Q: The target is an ACT domain-containing protein from Steroidobacteraceae, possibly just one domain of it: MQVGNAAALRLKAVVEADPGALVRVLQFFQARNLIPRSVASERLGDEYLQIQIELDPTELADDGFRIVVSKINELPIVLAAVACD

The starting design is a 64-residue minibinder: SREEERRIAERLEAIRERFAAVIDPVRRRGGSPAEAREIIARYRRARREAIRALLAELERERQQ

Predicted starting complex, target first:
């Protein structure tokens, strides 16, 4: 029995490197009243940004997380968003 | 490394360009709008899977 060993919900997104890109991704979380446990971004060359987001599993069920990833994938500036282990 | 990041960005750009190259022939060939949407959706899914693989490679290299 694993108590207190809930895995964090993590996703990675690759987006176009634009100053507004990070804001648009984070606005999705603001709209759902979610505060990410962590947010990190790094450039991949000059044209792309990798964004890593970690969410608290006590605040979002697996179905809710799948919806979050799916909605981020629908954003025009997002090339891909994927759940991570 | 800076060089490795540049190579990954080049692979990302190649994937993006291949998606754009699929769109024009699908529109030009005709067929129903529903068939066109299905082909585009399938290609977007393949693009996402390719990018997932790239991100997994990057993660493995960072953990060495």
């Amino acid at each position: 029995m694993q108590v207190g060993n809930a895995a964090a919900l993590r996703l990675k997104a690759v987006v176009e490197a634009d100053p507004g890109a990070l804001v648009r991704v984070l606005q999705f979380f603001q709209a759902r009243n979610l505060i990410p446990r962590s947010v990190a971004s790094e450039r991949l060359g000059d044209e792309y940004l990798q964004i890593q987001i970690e969410l608290d599993p006590t605040e979002l069920a697996d179905d809710g997380f799948r919806i979050v990833v799916s909605k981020i994938n629908e954003l025009p500036i997002v090339l891909a968003a994927v759940a991570c282990d | 490394s800076r060089e490795e990041e540049r190579r990954i960005a080049e692979r990302l750009e190649a994937i993006r360009e291949r998606f754009a190259a699929v769109i024009d022939p699908v529109r030009r060939r005709g067929g129903s709008p529903a068939e066109a949407r299905e082909i585009i959706a399938r290609y977007r899914r393949a693009r996402r899977e390719a990018i997932r693989a790239l991100l997994a490679e990057l993660e493995r290299e960072r953990q060495q």

How does it sit?

A: All structures and binding outcomes here are computed, not measured. Two binder helices lie across the target's strands. Binder L12, I51 and L55 cover a largely nonpolar patch including target V14, Y48, L79 and A80. Binder R16, E59 and R62 form salt bridges with target E16, K12 and E42, respectively.

Q: Binder R48 rests on target A80. Where does R48Y land relative to the baseline?

A: On par in predicted binding, so it is not kept. Tyrosine also reaches target N73 and V82, to no evident benefit.

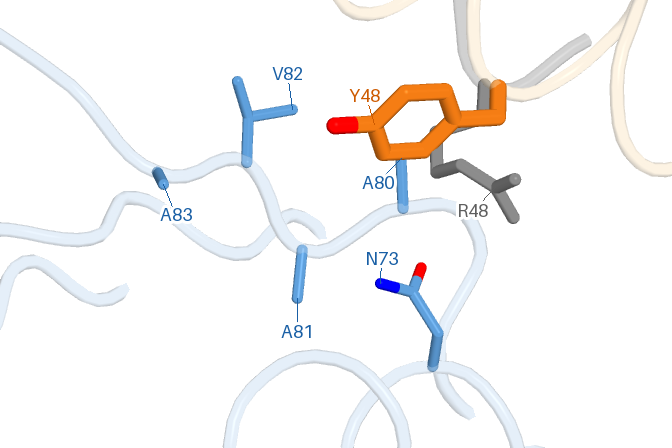
R48Y near target N73, A80 and V82, with the old side chain gray, the new orange and target residues blue. The close-ups each come from a single predicted structure, whose polar contacts are dashed; only those that persist from model to model count as bonds in the text.

Q: Binder R16 pairs with target E16. Does R16H leave affinity intact?

A: No, predicted affinity drops, and no reliable pose emerges. Histidine, shorter and mostly neutral, probably cannot maintain the salt bridge.

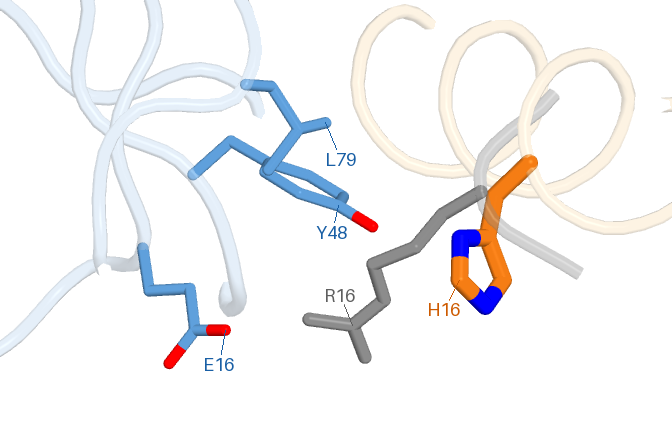
R16H overlaid on the earlier pose, near target E16, Y48 and L79.

Q: Binder E13 hydrogen-bonds to target Y48, R47 grazes target V78 and L79, and L58 grazes target L44. Say we make E13I, R47M and L58F. Gain, loss or no real change?

A: A large predicted loss, with no dependable placement. Losing the hydrogen bond may contribute, but no change is isolated.

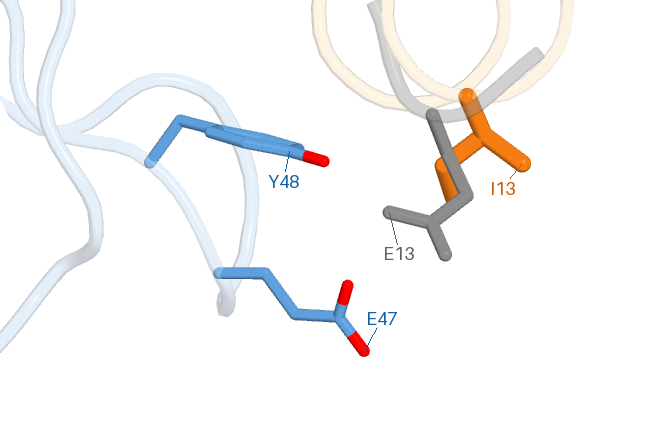
E13I overlaid on the earlier pose, near target E47 and Y48.

Q: Where does a mutant with E13D and L58S land, adding R2K at a position without lasting contact?

A: About level in the prediction, so the baseline stays. Binder D13 still hydrogen-bonds to target Y48, and S58 brushes target K12. The shorter acid seems an adequate substitute.

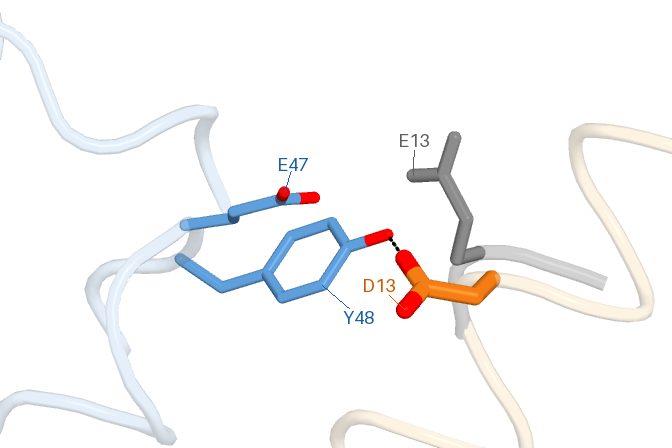
E13D beside target E47 and Y48.

Q: Binder L12 touches target V14 and Y48, R48 target A80, and L55 target K12 and V14. Does affinity survive L12R, R48Q and L55Y?

A: No, predicted affinity falls sharply, and the pose is uncertain. Charge and bulk may be poor replacements for the leucines around target V14.

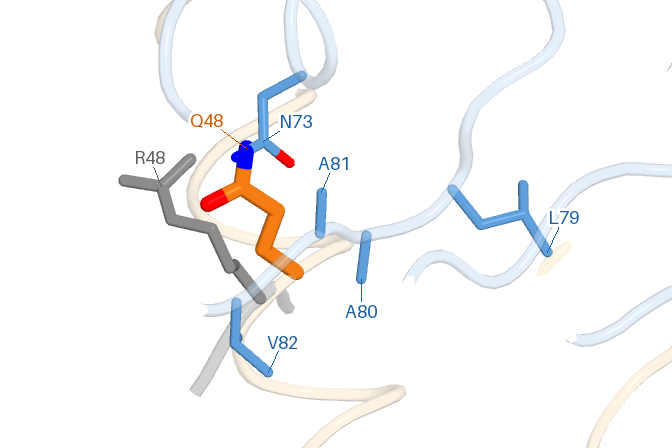
R48Q near target N73, A80 and V82.

Q: Binder E5 skims target R43 through G45, I51 covers target L79 and A80, and R52 meets target V82 and the A83 backbone. Gain or loss with E5N, I51M and R52E?

A: No real change is predicted, and none is kept. Binder N5 hydrogen-bonds to target E42 and the R43 backbone, and E52 to target N73, while M51 loses target A80. Gains and losses may cancel.

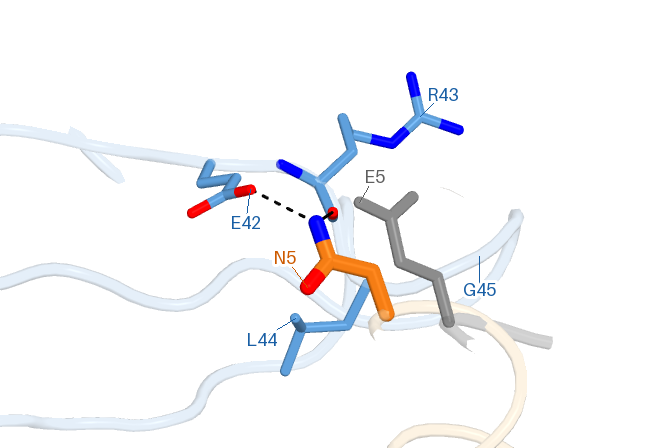
E5N beside target E42, R43 and L44.

Q: Binder R48, R52 and L55 lie against target A80, V82 and V14, respectively. Where does R48S with R52F and L55M land?

A: Below the baseline in predicted binding. Without a trustworthy pose, contacts cannot say which change is responsible.

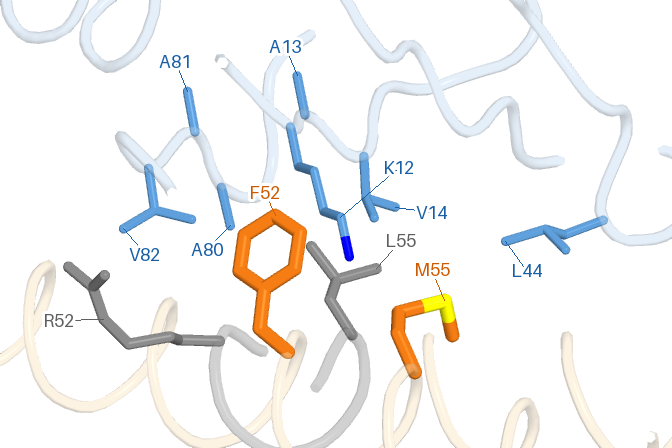
R52F and L55M near target K12, V14, A80 and V82.

Q: Binder R16 and R62 pair with target E16 and E42, and R52 touches target V82. Do R16E, R52L and R62A preserve affinity?

A: No, it is predicted to drop, with the placement unresolved. Both salt-bridging arginines go, and the new glutamate may repel target E16.

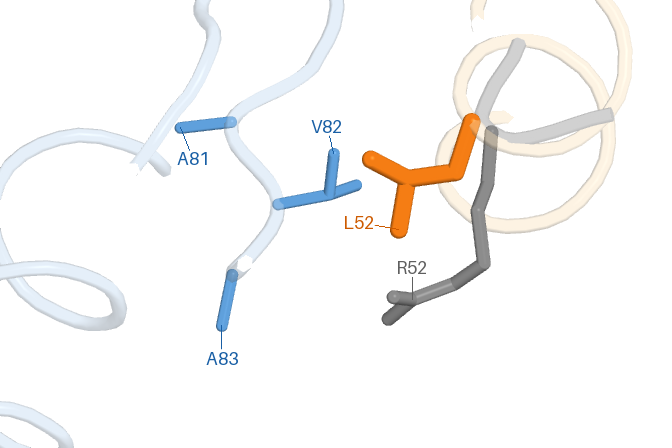
R52L overlaid on the earlier pose, near target A81, V82 and A83.

Q: Say we make L12M and R16W, where the leucine meets target V14 and Y48 and the arginine target E16. Gain or loss?

A: A large predicted loss, without a settled pose. Tryptophan cannot form the salt bridge, though methionine may share the blame.

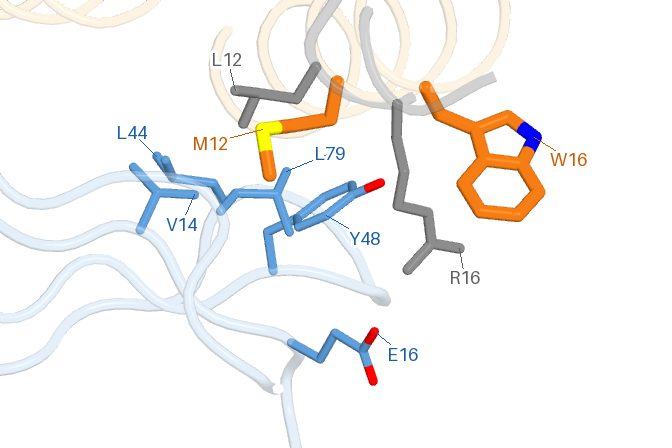
L12M and R16W overlaid on the earlier pose, near target V14, E16 and Y48.

Q: Binder E5 skims target L44, while binder L12 and I51 cover the nonpolar patch. Where does E5Y with L12I and I51W land?

A: Far below the baseline in the prediction, with no convincing pose. Altered branching and added bulk may spoil the fit.

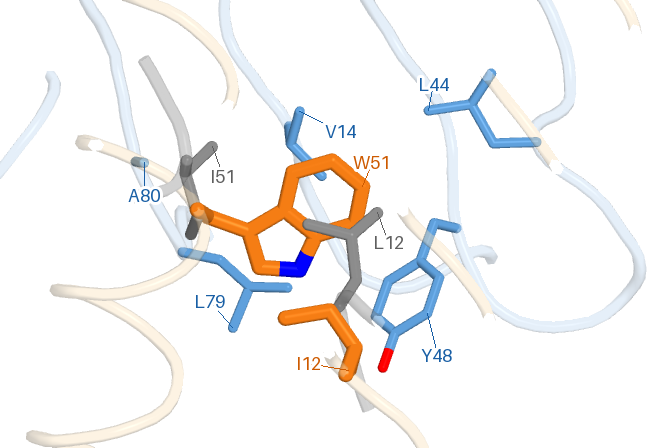
I51W and L12I near target V14, Y48, L79 and A80.

Q: Do R16E and R62A alone, replacing the partners of target E16 and E42, leave affinity intact?

A: No, predicted affinity drops, again without a reliable pose. The earlier loss therefore does not require R52L, and disrupted charge pairing is the likely cause.

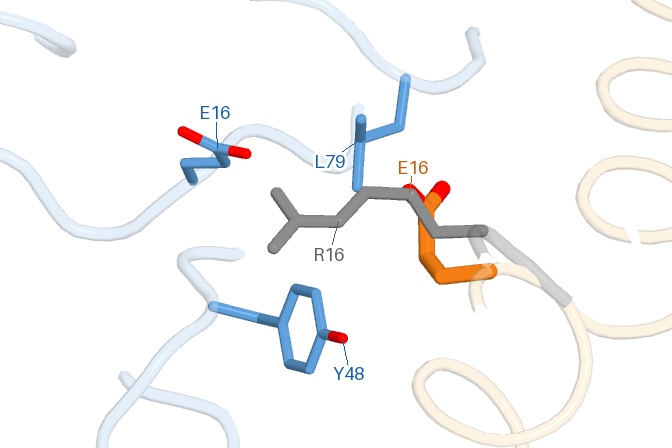
R16E near target E16, Y48 and L79.

Q: Binder L58 grazes target L44, and Q63 has no lasting contact. Gain or loss with L58K and Q63R?

A: A predicted gain, and this mutant becomes the baseline. Binder K58 forms a salt bridge with target E42 and a hydrogen bond with target Q50, while R16 gains one to target Y48. Binder R63 stays free, so lysine is the likelier contributor, though it is not isolated.

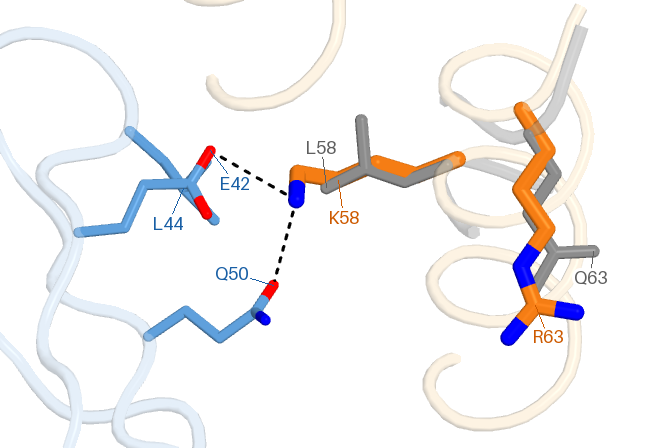
L58K and Q63R, with target E42, L44 and Q50.

Q: Binder R48 now lies against target N73, A80 and V82. Where does R48K land?

A: Far lower in predicted binding, with an uncertain pose. Since tyrosine is tolerated in the starting design, a broad, flat group may matter more than charge in this arrangement.

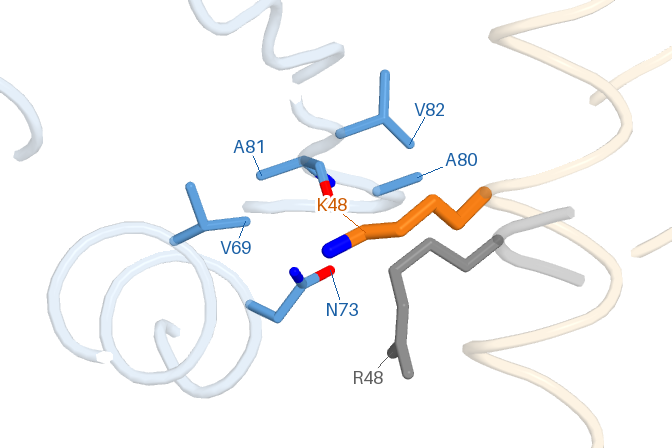
R48K overlaid on the earlier pose, near target N73, A80 and V82.

Q: Binder E5 still skims target R43 through G45, and V22 makes no regular contact. Do E5R and V22S preserve affinity?

A: No, predicted affinity drops. Binder R5 meets target E42 and L44, and the pose shifts. New salt bridges appear, but binder L12 leaves target V14, and binder E13 and R16 lose their hydrogen bonds to target Y48, apparently a poor trade here.

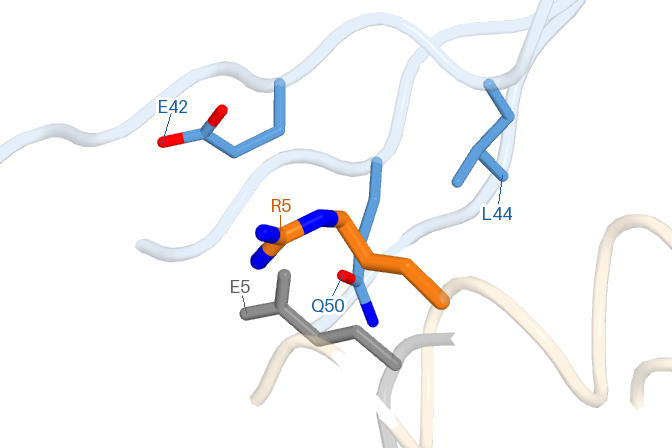
E5R near target E42, L44 and Q50, with the old binder overlaid on the new pose.

Q: Say we make E17R, at a position without steady contact. Gain, loss or no real change?

A: A predicted gain, and it is carried forward. Binder I51 picks up target V14, but R17 itself has no stable partner, so the contacts offer no direct explanation.

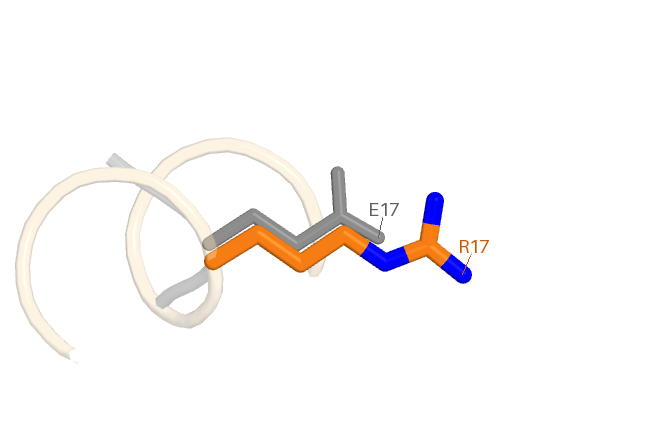
E17R, with no target residue close enough to draw.

Q: Binder R48 touches target N73 and A80, R52 meets target V82 and A83, and L54 has no lasting contact. Where does R48K with R52L and L54Y land?

A: Above the baseline in the prediction, and all three are kept. The pose shifts: binder Y54 lies on target L44 and hydrogen-bonds to target Q50, L52 covers target A80, and R47 pairs with target E16. Binder K48 makes only glancing contact, while L12 leaves target V14 and E13 loses its bond to target Y48. The new arrangement may explain why R48K, so costly alone, is tolerated.

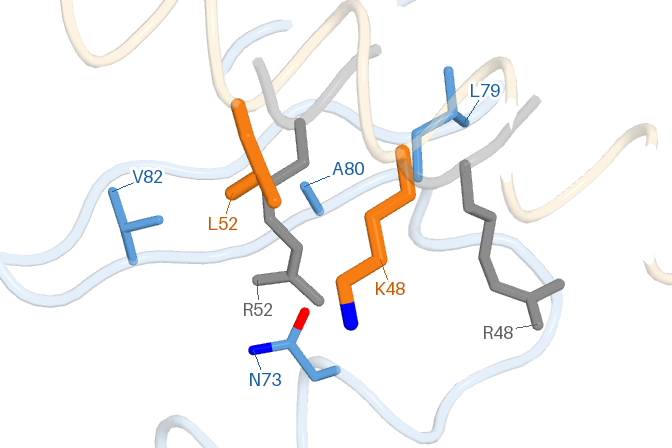
R48K and R52L near target N73, A80 and V82, with the old binder overlaid on the new pose.

Q: Binder I51 covers target V14, L79 and A80, A53 has no regular partner, and R62 now abuts target R10. Do I51A, A53I and R62E leave affinity intact?

A: Predicted affinity actually increases, making this the baseline. Binder E62 bridges to target R10 and K12, plausibly turning repulsion into attraction. Binder A51 retains target V14 and may make room for binder Y54, which now reaches it too. Binder I53 stays free, and K48 hydrogen-bonds to target N73. No single change can be credited.

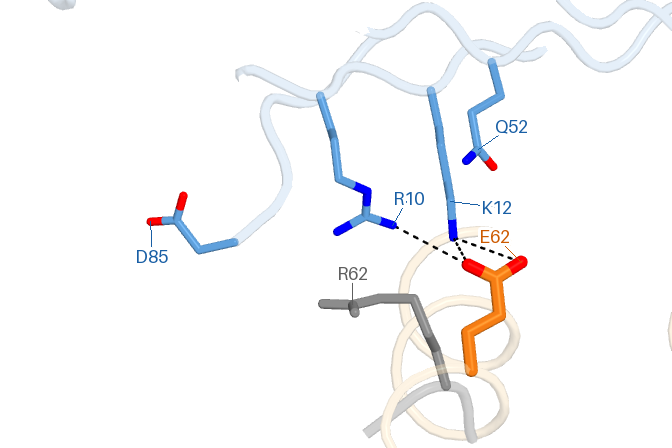
R62E near target R10 and K12.

Q: Binder R47 pairs with target E16 and touches target L79, while E62 pairs with target R10 and K12. Gain or loss with R47Y and E62H?

A: A large predicted loss. Binder Y47 keeps only target L79, and H62 merely brushes target R10 and K12. The lost salt bridges probably outweigh a new one from binder R16 to target E47.

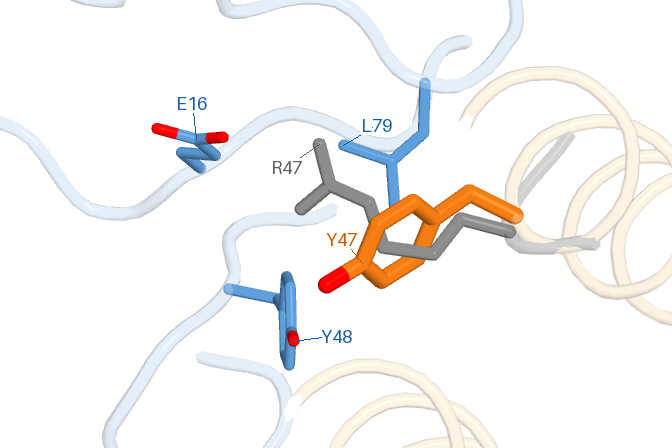
R47Y near target E16, Y48 and L79.

Q: Which design comes out best overall?

A: The one carrying E17R, R48K, I51A, R52L, A53I, L54Y, L58K, R62E and Q63R. It is predicted to bind far better than the start, with a confidently modelled interface.

Its sequence is: SREEERRIAERLEAIRRRFAAVIDPVRRRGGSPAEAREIIARYRRARKEAALIYLAEKEREERQ

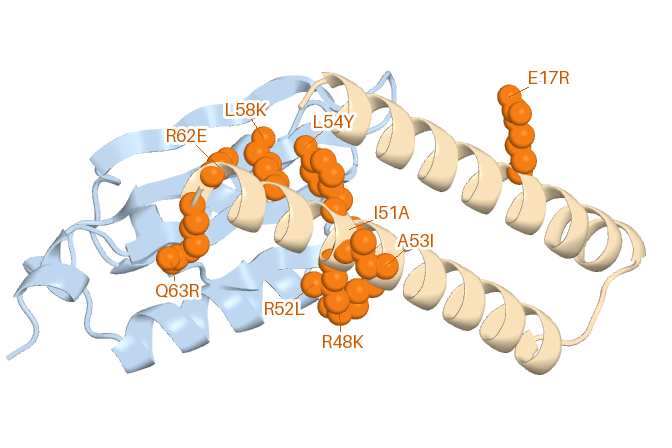
The final complex, target pale blue and binder pale orange, with side chains that differ from the start as orange spheres.

Q: What does this target want from a binder?

A: The predictions favor a nonpolar center: binder L12 on target Y48 and L79, a small A51 on target V14, L52 on target A80, and L55 spanning target V14, A80 and V82. Binder Y54 adds a ring against target V14 and L44, and joins binder E5 and K58 in hydrogen-bonding to target Q50.

Around that center they favor complementary charges: glutamates at binder 59 and 62 for target R10 and K12, and an arginine for target E16, supplied first by binder 16 and finally by 47. They disfavor removing that arginine, and combinations that put charge or large rings at binder 12, 51 or 55. As binder 48 and 62 suggest, the preferred side chain can depend on the pose, so each choice needs another look when the helices move.